# Tuning a nanobody against a Cupriavidus monooxygenase

The starting design was a 119-residue nanobody lying across a largely helical, glutamate-rich face of its target, the antibiotic biosynthesis monooxygenase from Cupriavidus. Every structure and binding effect described here was computed, and none was measured.

Target sequence: MHTVVRTYSGSGASELFDLLAQHKDEIEPLMREVQGLLSYTLVRGDAGGFSVTTCTDKAGTDESVKVAKTWIAEHATGISVGAPTITEGTVIVQSK

Starting nanobody: EVQLVESGGGVVQPGGSLRLSCAASGSISGSNYFAWYRQAPGKQRELVALIGRRVPASSADSVKGRFTISRVNAKDTVYLQMNSLRPEDTALYYCYMIRFSSGDVGAYWGQGTLVTVSS

Predicted structure:
Amino acid sequence: MHTVVRTYSGSGASELFDLLAQHKDEIEPLMREVQGLLSYTLVRGDAGGFSVTTCTDKAGTDESVKVAKTWIAEHATGISVGAPTITEGTVIVQSK
Amino acid sequence: EVQLVESGGGVVQPGGSLRLSCAASGSISGSNYFAWYRQAPGKQRELVALIGRRVPASSADSVKGRFTISRVNAKDTVYLQMNSLRPEDTALYYCYMIRFSSGDVGAYWGQGTLVTVSS
């Protein structure tokens, strides 16, 4: 079980999360198509936000990063935002 | 490279129906996610309907109950059935696909088909 956190901050991040919030009904089903997806959480913060994606393995979380990059490139053409900070690892404990 | 070609647009009276088609130049059986978008003049492009390999068909709230997306993999085609059309449905309609393959992800857009709803 593997988790990736994508954190967006700095210039354009707040605008990106406005767009993501407007498209939540599209993003949620898209992420469910990711290989081995177990959970996906998209969180707005003070000056941007982050996502937490958990998959059965790293191949799934790597795919989720690529899906997000592709979707943002196609839909956020008017938003100047930098690449996210990626933090990832093997899950030691998950409680539901 | 996969090409998407929309067809079926045209001029129709309010209350009428149209069926849009999106033909793919390659097999869609391995493709993971399809959507229809629309863009009216001076407005942002908006989601209309979506369907995945594992995700069932769904439609945006603005067209829920009137528009239905479907896919027929044997024909490499995605459809949008539009019923009870209204003047505010007038837009350029685009087919969109995200394909997941071998550790890569690709996005594809059609060129659009125009739907005009007017009396």
């Amino acid at each position: 079980m593997h988790t990736v956190v994508r954190t967006y901050s700095g210039s354009g991040a707040s605008e990106l999360f406005d767009l993501l919030a407007q498209h939540k009904d599209e993003i949620e089903p898209l992420m469910r198509e990711v290989q081995g997806l177990l959970s996906y959480t998209l969180v707005r913060g003070d000056a941007g936000g982050f996502s937490v994606t958990t998959c059965t393995d790293k191949a799934g979380t790597d795919e989720s990063v690529k899906v997000a990059k592709t979707w943002i490139a196609e839909h956020a053409t008017g938003i100047s935002v930098g690449a996210p900070t990626i933090t990832e690892g093997t899950v030691i404990v998950q409680s539901k | 490279e996969v090409q998407l070609v929309e067809s079926g647009g045209g001029v129709v009276q309010p209350g009428g129906s149209l069926r849009l088609s999106c033909a793919a130049s390659g097999s869609i059986s391995g493709s993971n996610y399809f959507a229809w978008y629309r863009q009216a003049p001076g407005k942002q492009r908006e989601l209309v309907a979506l369907i995945g390999r594992r995700v069932p068909a769904s439609s945006a709230d603005s067209v829920k109950g009137r528009f239905t997306i479907s896919r027929v993999n044997a024909k490499d085609t995605v459809y949008l059935q539009m019923n009870s059309l209204r003047p505010e449905d007038t837009a350029l309609y685009y087919c969109y696909m995200i394909r997941f393959s071998s550790g890569d992800v690709g996005a594809y857009w059609g060129q659009g088909t125009l739907v005009t709803v007017s009396s």

Residues are numbered sequentially along each chain, without an antibody numbering scheme. The nanobody's Tyr33, in CDR1, rested on target Leu30, while CDR2 covered target Pro29 and offered backbone hydrogen bonds to target Glu33. CDR3 laid Ile98, Phe100 and Val105 over a patch including target Leu30, Val67 and Thr70. From the framework, Tyr37 hydrogen-bonded to target Glu26 and His75, and Trp109 to target Glu74.

Each step made substitutions in the best design so far, called the template.

## 1. Ser31 to Arg

Changing Ser31 to Arg in CDR1 was predicted to be beneficial. Serine had made no lasting contact, whereas the long, positive arginine formed a salt bridge with target Glu63 and a hydrogen bond to the backbone of target Glu33, which probably explains the gain. Nanobody Arg54 also picked up a hydrogen bond to the backbone of target Val34. This became the template.

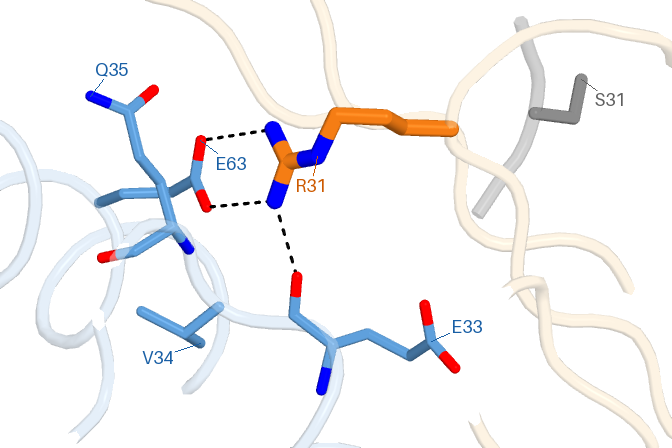
Ser31 to Arg, with the old side chain gray, the new one orange, and target Glu33, Val34, Gln35 and Glu63 blue. In every panel, a dashed line is a polar contact in that particular model; the text goes by what most predictions agree on, which may be fewer bonds.

## 2. Tyr33 to Ile, Tyr96 to His, Val105 to Trp

These CDR1 and CDR3 substitutions underperformed badly in silico. Ile33 lost tyrosine's contacts with target Glu26 and Pro29, and His96 exchanged packing on target His75 for a hydrogen bond to Glu74. Trp105 kept valine's partners, but nearby Gly103 lost its hydrogen bond to target Lys66, possibly through crowding. No single substitution could be blamed.

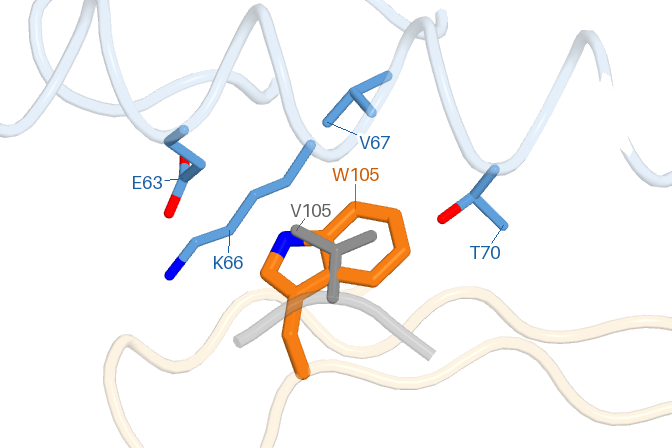
Val105 to Trp beside target Glu63, Lys66, Val67 and Thr70.

## 3. Arg31 to Ser, Ala107 to Lys

This pair was predicted to be strongly deleterious. The nanobody could not be placed reliably, leaving no new contacts to inspect. The CDR1 reversion removed the salt-bridging arginine, but alone it would only have restored the starting design. That suggests lysine fitted poorly in CDR3, where the small alanine had sat against target Glu74, despite the complementary charge.

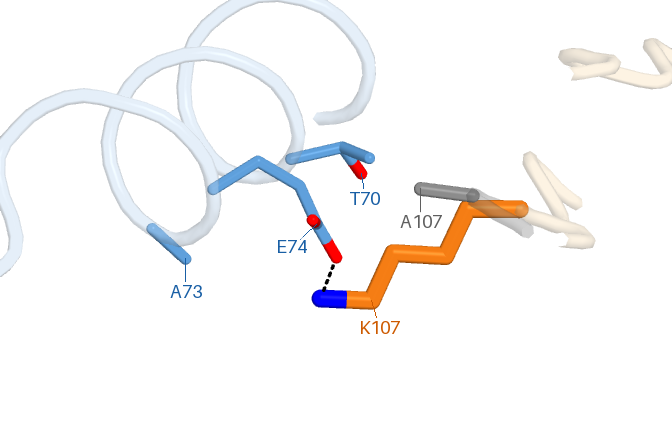
Ala107 to Lys with target Thr70, Ala73 and Glu74.

## 4. Phe100 to Glu

The CDR3 substitution Phe100 to Glu underperformed in silico. The ring had lain against target Leu30, Glu33, Glu63 and Val67. Glutamate kept only Glu63, bringing like charges together, and nanobody Arg31 lost its hydrogen bond to the target backbone. Lost nonpolar packing and repulsion probably both contributed.

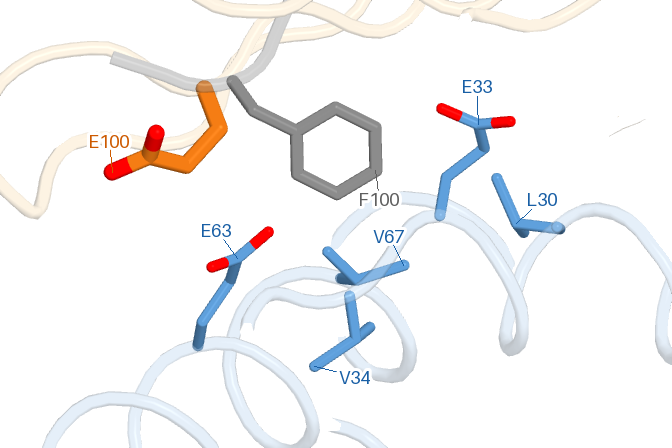
Phe100 to Glu among target Leu30, Glu33, Glu63 and Val67.

## 5. Tyr96 to Gln

Tyr96 to Gln, at the base of CDR3, was predicted to be neutral, so the template kept tyrosine. The ring had leaned on target His75, while glutamine merely grazed Glu74 and His75. That aromatic contact apparently contributed little.

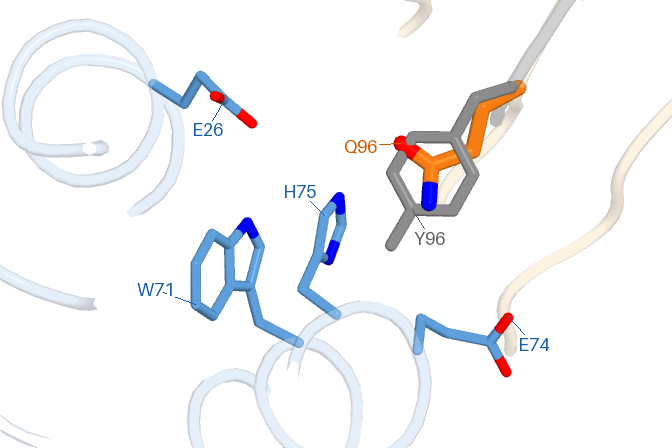
Tyr96 to Gln near target Trp71, Glu74 and His75.

## 6. Tyr33 to Gln, Phe100 to Leu

Replacing these rings in CDR1 and CDR3 was predicted to be highly deleterious. Gln33 held on to target Leu30 but gave up Glu26, Pro29 and Glu33. Leu100 retained most of phenylalanine's partners, trading target Leu30 for Val34. The contact loss was greater at position 33, though either substitution could have mattered.

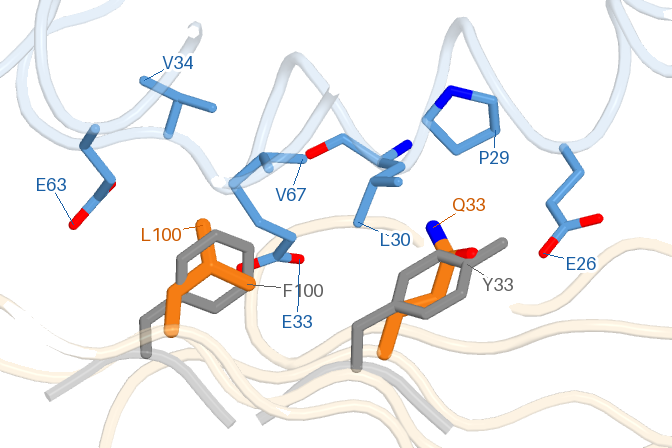
Tyr33 to Gln and Phe100 to Leu with target Pro29, Leu30, Glu33 and Val67.

## 7. Leu50 to Ser, Arg53 to Met, Ile98 to Val

In silico, this combination underperformed the template. In CDR2, Ser50 scarcely reached target Pro29, which leucine had covered, while Met53 preserved the backbone hydrogen bond to target Glu33. In CDR3, Val98 still met target Leu30. Nanobody Tyr33 also lost its hydrogen bond to target Glu26. Thinner hydrophobic packing is a plausible cause, but it was not isolated.

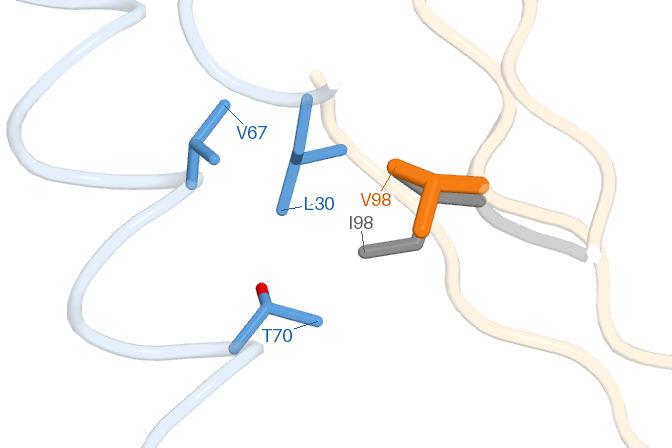
Ile98 to Val facing target Leu30, Val67 and Thr70.

## 8. Tyr33 to Phe, Ser58 to Lys, Ala107 to Ser

Together these substitutions outperformed the template in silico, and all were carried forward. Lacking a hydroxyl, Phe33 lost the hydrogen bond to the backbone of target Glu26, yet its ring covered target Glu26, Pro29, Leu30 and Glu33. Ser107 stayed against target Glu74 and added a hydrogen bond to it. Lys58, in CDR2, only brushed target Asp25. The combination apparently outweighed nanobody Arg54 losing its packing on target Glu33 and its bond to Val34.

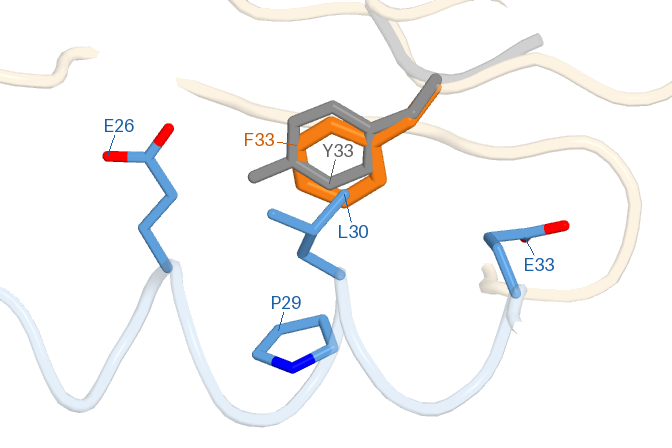
Tyr33 to Phe against target Glu26, Pro29, Leu30 and Glu33.

## 9. Ile98 to His, Asp104 to Glu

This CDR3 pair underperformed by a wide margin in silico. His98 reached beyond target Leu30 to Val67 and Thr70, while Glu104 lost aspartate's faint contact with target Lys66. Nanobody Val105 came off target Thr70, and Gly103 lost its bond to target Lys66. A polar ring on this mostly nonpolar patch may have displaced the loop.

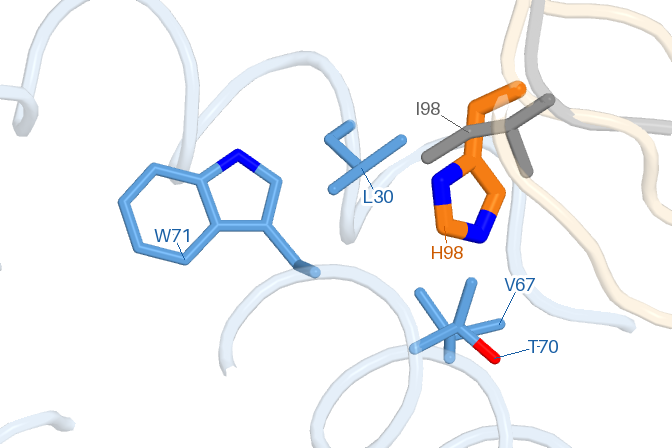
Ile98 to His with target Leu30, Val67, Thr70 and Trp71.

## 10. Ile98 to Tyr

On its own, Ile98 to Tyr was predicted to be deleterious. Tyrosine kept target Leu30 and added Thr70 and Trp71, and nanobody Arg54 gained hydrogen bonds to the target backbone. However, nanobody Val105 again lost target Thr70. The ring seemed to win its extra contacts at a neighbor's expense.

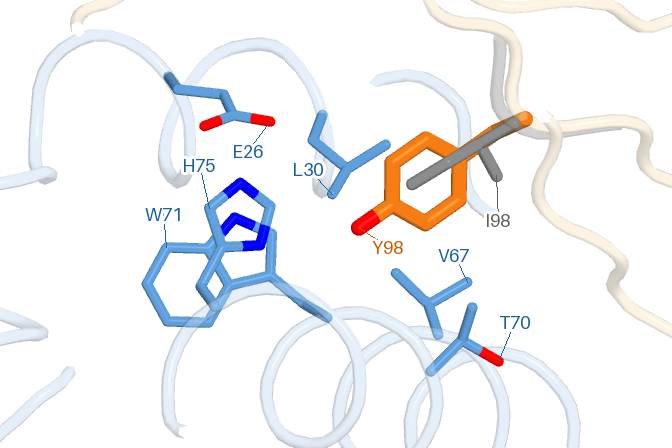
Ile98 to Tyr among target Leu30, Val67, Thr70 and Trp71.

## 11. Arg53 to Thr, Arg54 to Val

These CDR2 substitutions were predicted to be beneficial, and both entered the template. The hydrogen bonds to target Glu33 survived because they came from the nanobody's backbone, and Val54 added packing against that residue. Compact, branched side chains may suit this loop better than flexible arginines, even beside an acidic partner.

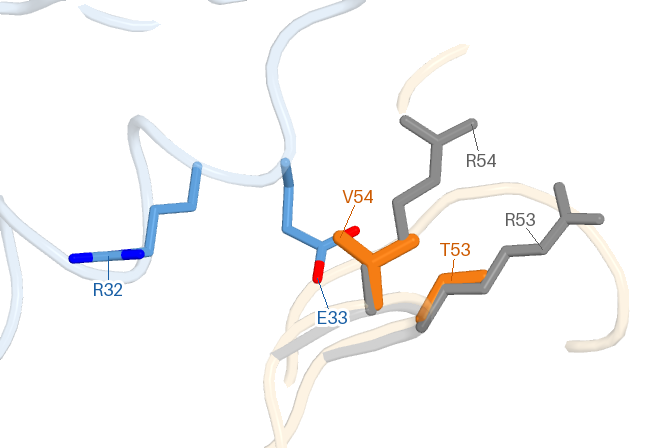
Arg53 to Thr and Arg54 to Val beside target Arg32 and Glu33.

## 12. Asp104 to Glu

Tried alone, Asp104 to Glu was predicted to be neutral and was not kept. It preserved the charge and gave up only a glancing contact with target Lys66. This points to His98 as the likelier problem in step 9.

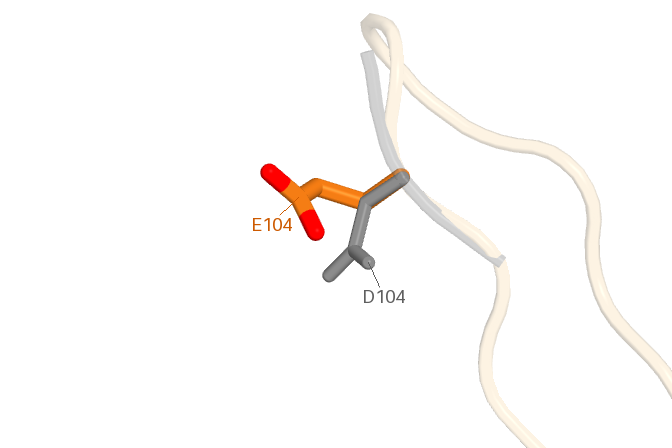
Asp104 to Glu, with no target residue close enough to draw.

## 13. Arg31 to Asn

With Arg31 changed to Asn, the design underperformed in silico. The shorter, uncharged side chain hardly reached target Glu33, losing both the hydrogen bond there and the salt bridge to target Glu63. Nanobody Ile98 also lost a contact it now had with target Val67. As in step 1, reach and positive charge appeared to matter.

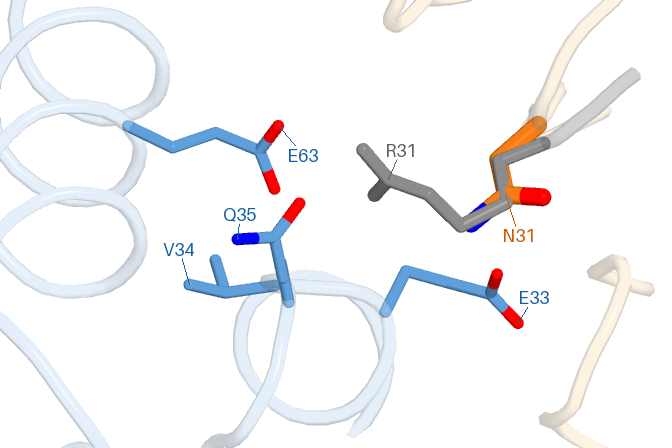
Arg31 to Asn near target Glu33, Val34, Gln35 and Glu63.

## 14. Ser101 to Arg, Asp104 to Glu

The prediction for this CDR3 pair was neutral, and the template stood. Neither serine nor arginine at position 101 engaged the target consistently, and nor did Glu104. The added positive charge apparently found no partner.

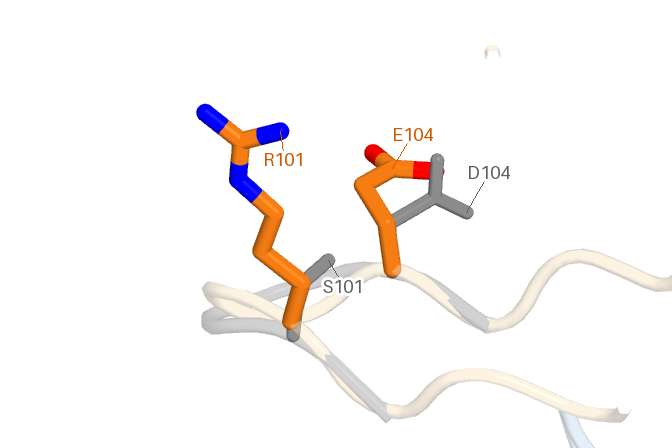
Ser101 to Arg and Asp104 to Glu, with no target residue near enough to show.

## 15. Thr53 to Ile, Gly103 to Arg, Asp104 to Leu

This set was predicted to be deleterious. Ile53 maintained CDR2's backbone bond to target Glu33. In CDR3, Arg103 lost glycine's backbone hydrogen bond to target Lys66, Leu104 made no stable contact, and Ile98 slipped off target Val67. Glycine may allow a loop shape that larger residues resist, although it was never replaced alone.

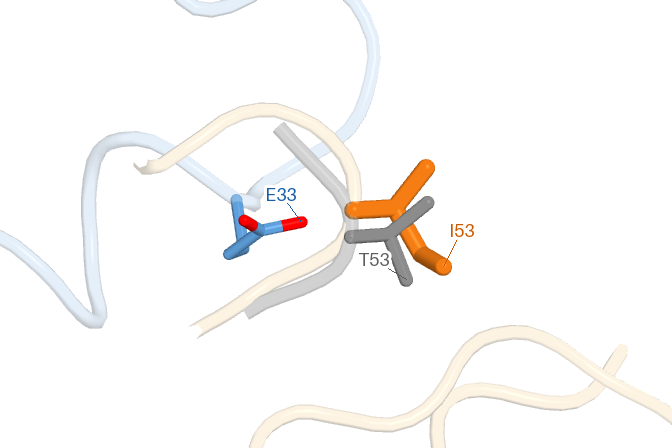
Thr53 to Ile beside target Glu33.

## 16. Ser101 to Arg

By itself, Ser101 to Arg matched the template in silico and was not adopted. Where serine had made no steady contact, arginine just skimmed target Glu63, without the salt bridge that nanobody Arg31 formed there.

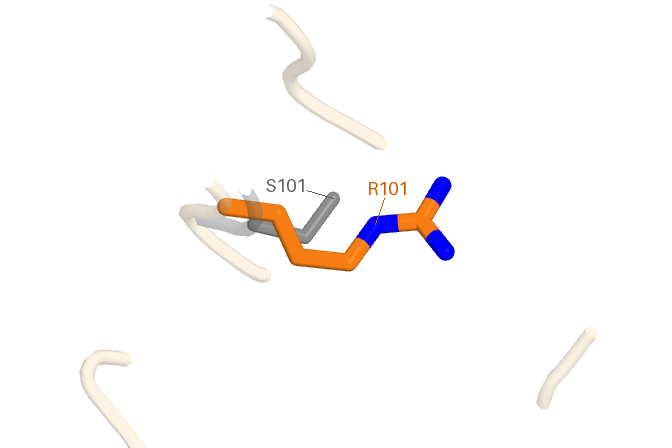
Ser101 to Arg, with no target residue within drawing range.

## 17. Gly52 to Tyr, Ile98 to Leu, Val105 to Asp

These substitutions underperformed severely in silico. No dependable binding arrangement emerged, so new contacts cannot explain the result. In the template, Gly52 in CDR2 lay at the edge of target Glu33, Ile98 met target Leu30 and Val67, and Val105 covered target Lys66, Val67 and Thr70. Added bulk, altered branching or a buried charge could each have disrupted that fit.

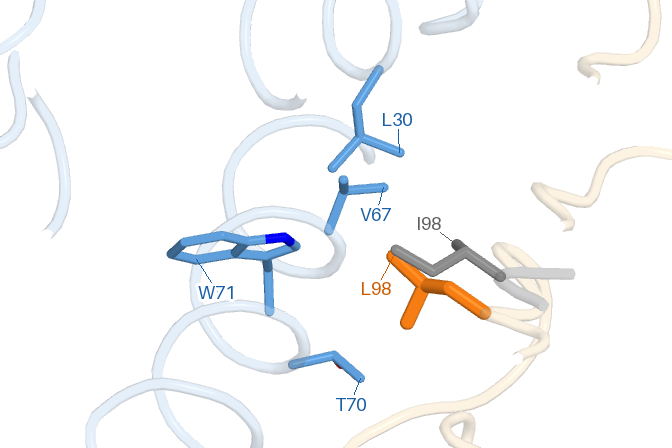
Ile98 to Leu with target Leu30, Val67, Thr70 and Trp71.

## 18. Pro56 to Lys, Asp104 to Glu

This pair was predicted to be neutral, leaving the template unchanged. Position 56 in CDR2 had no persistent target contact as either proline or lysine, and Glu104 again gave up only a marginal one.

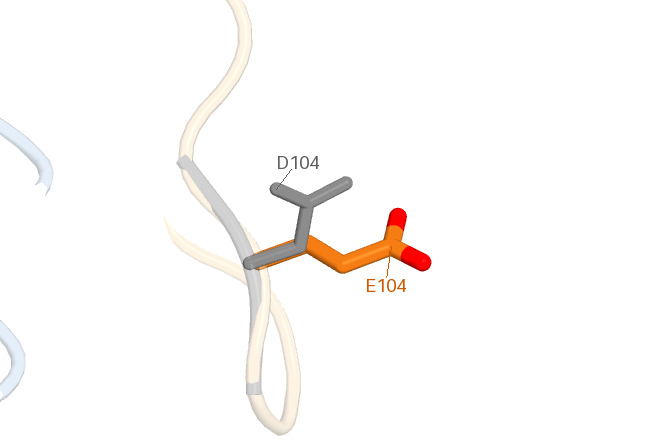
Asp104 to Glu, without any target residue close enough to appear.

## The best design and what the target favors

The best design came from step 11 and far outperformed the starting nanobody in silico. It carried Ser31 to Arg, Tyr33 to Phe, Arg53 to Thr, Arg54 to Val, Ser58 to Lys and Ala107 to Ser.

Final nanobody: EVQLVESGGGVVQPGGSLRLSCAASGSISGRNFFAWYRQAPGKQRELVALIGTVVPAKSADSVKGRFTISRVNAKDTVYLQMNSLRPEDTALYYCYMIRFSSGDVGSYWGQGTLVTVSS

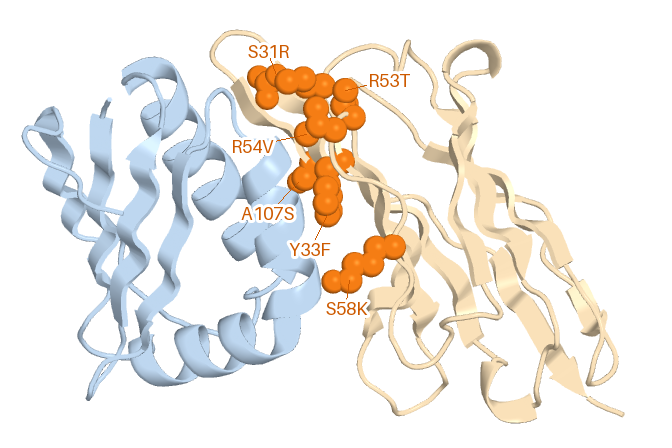
The final complex, with the target pale blue, the nanobody pale orange, and side chains that differ from the start as orange spheres.

The predictions favor a nonpolar center over target Pro29, Leu30 and Val67, built from aromatic rings at nanobody positions 33 and 100 and the aliphatic Leu50, Ile98 and Val105. The evidence is most direct for positions 98 and 100, which were changed alone.

Around that center, they favor well-placed polar contacts: a long, positive Arg31 reaching target Glu63, a small Ser107 bonding to target Glu74, and the backbone of Gly103 meeting target Lys66. Nanobody positions 53 to 55 held target Glu33 through their backbone, with threonine and valine preferred as a pair at 53 and 54. Framework Tyr37 and Trp109 also supplied hydrogen bonds but were never varied.

The substitutions to avoid, by these predictions, are an acid at nanobody position 100, rings at 98 and short, neutral residues at 31, and probably also lysine at 107 or loss of the ring at 33. Positions 56, 96, 101 and 104 each tolerated a change without benefit. Even on this acidic face, positive charge was clearly favored only where it reached a specific partner.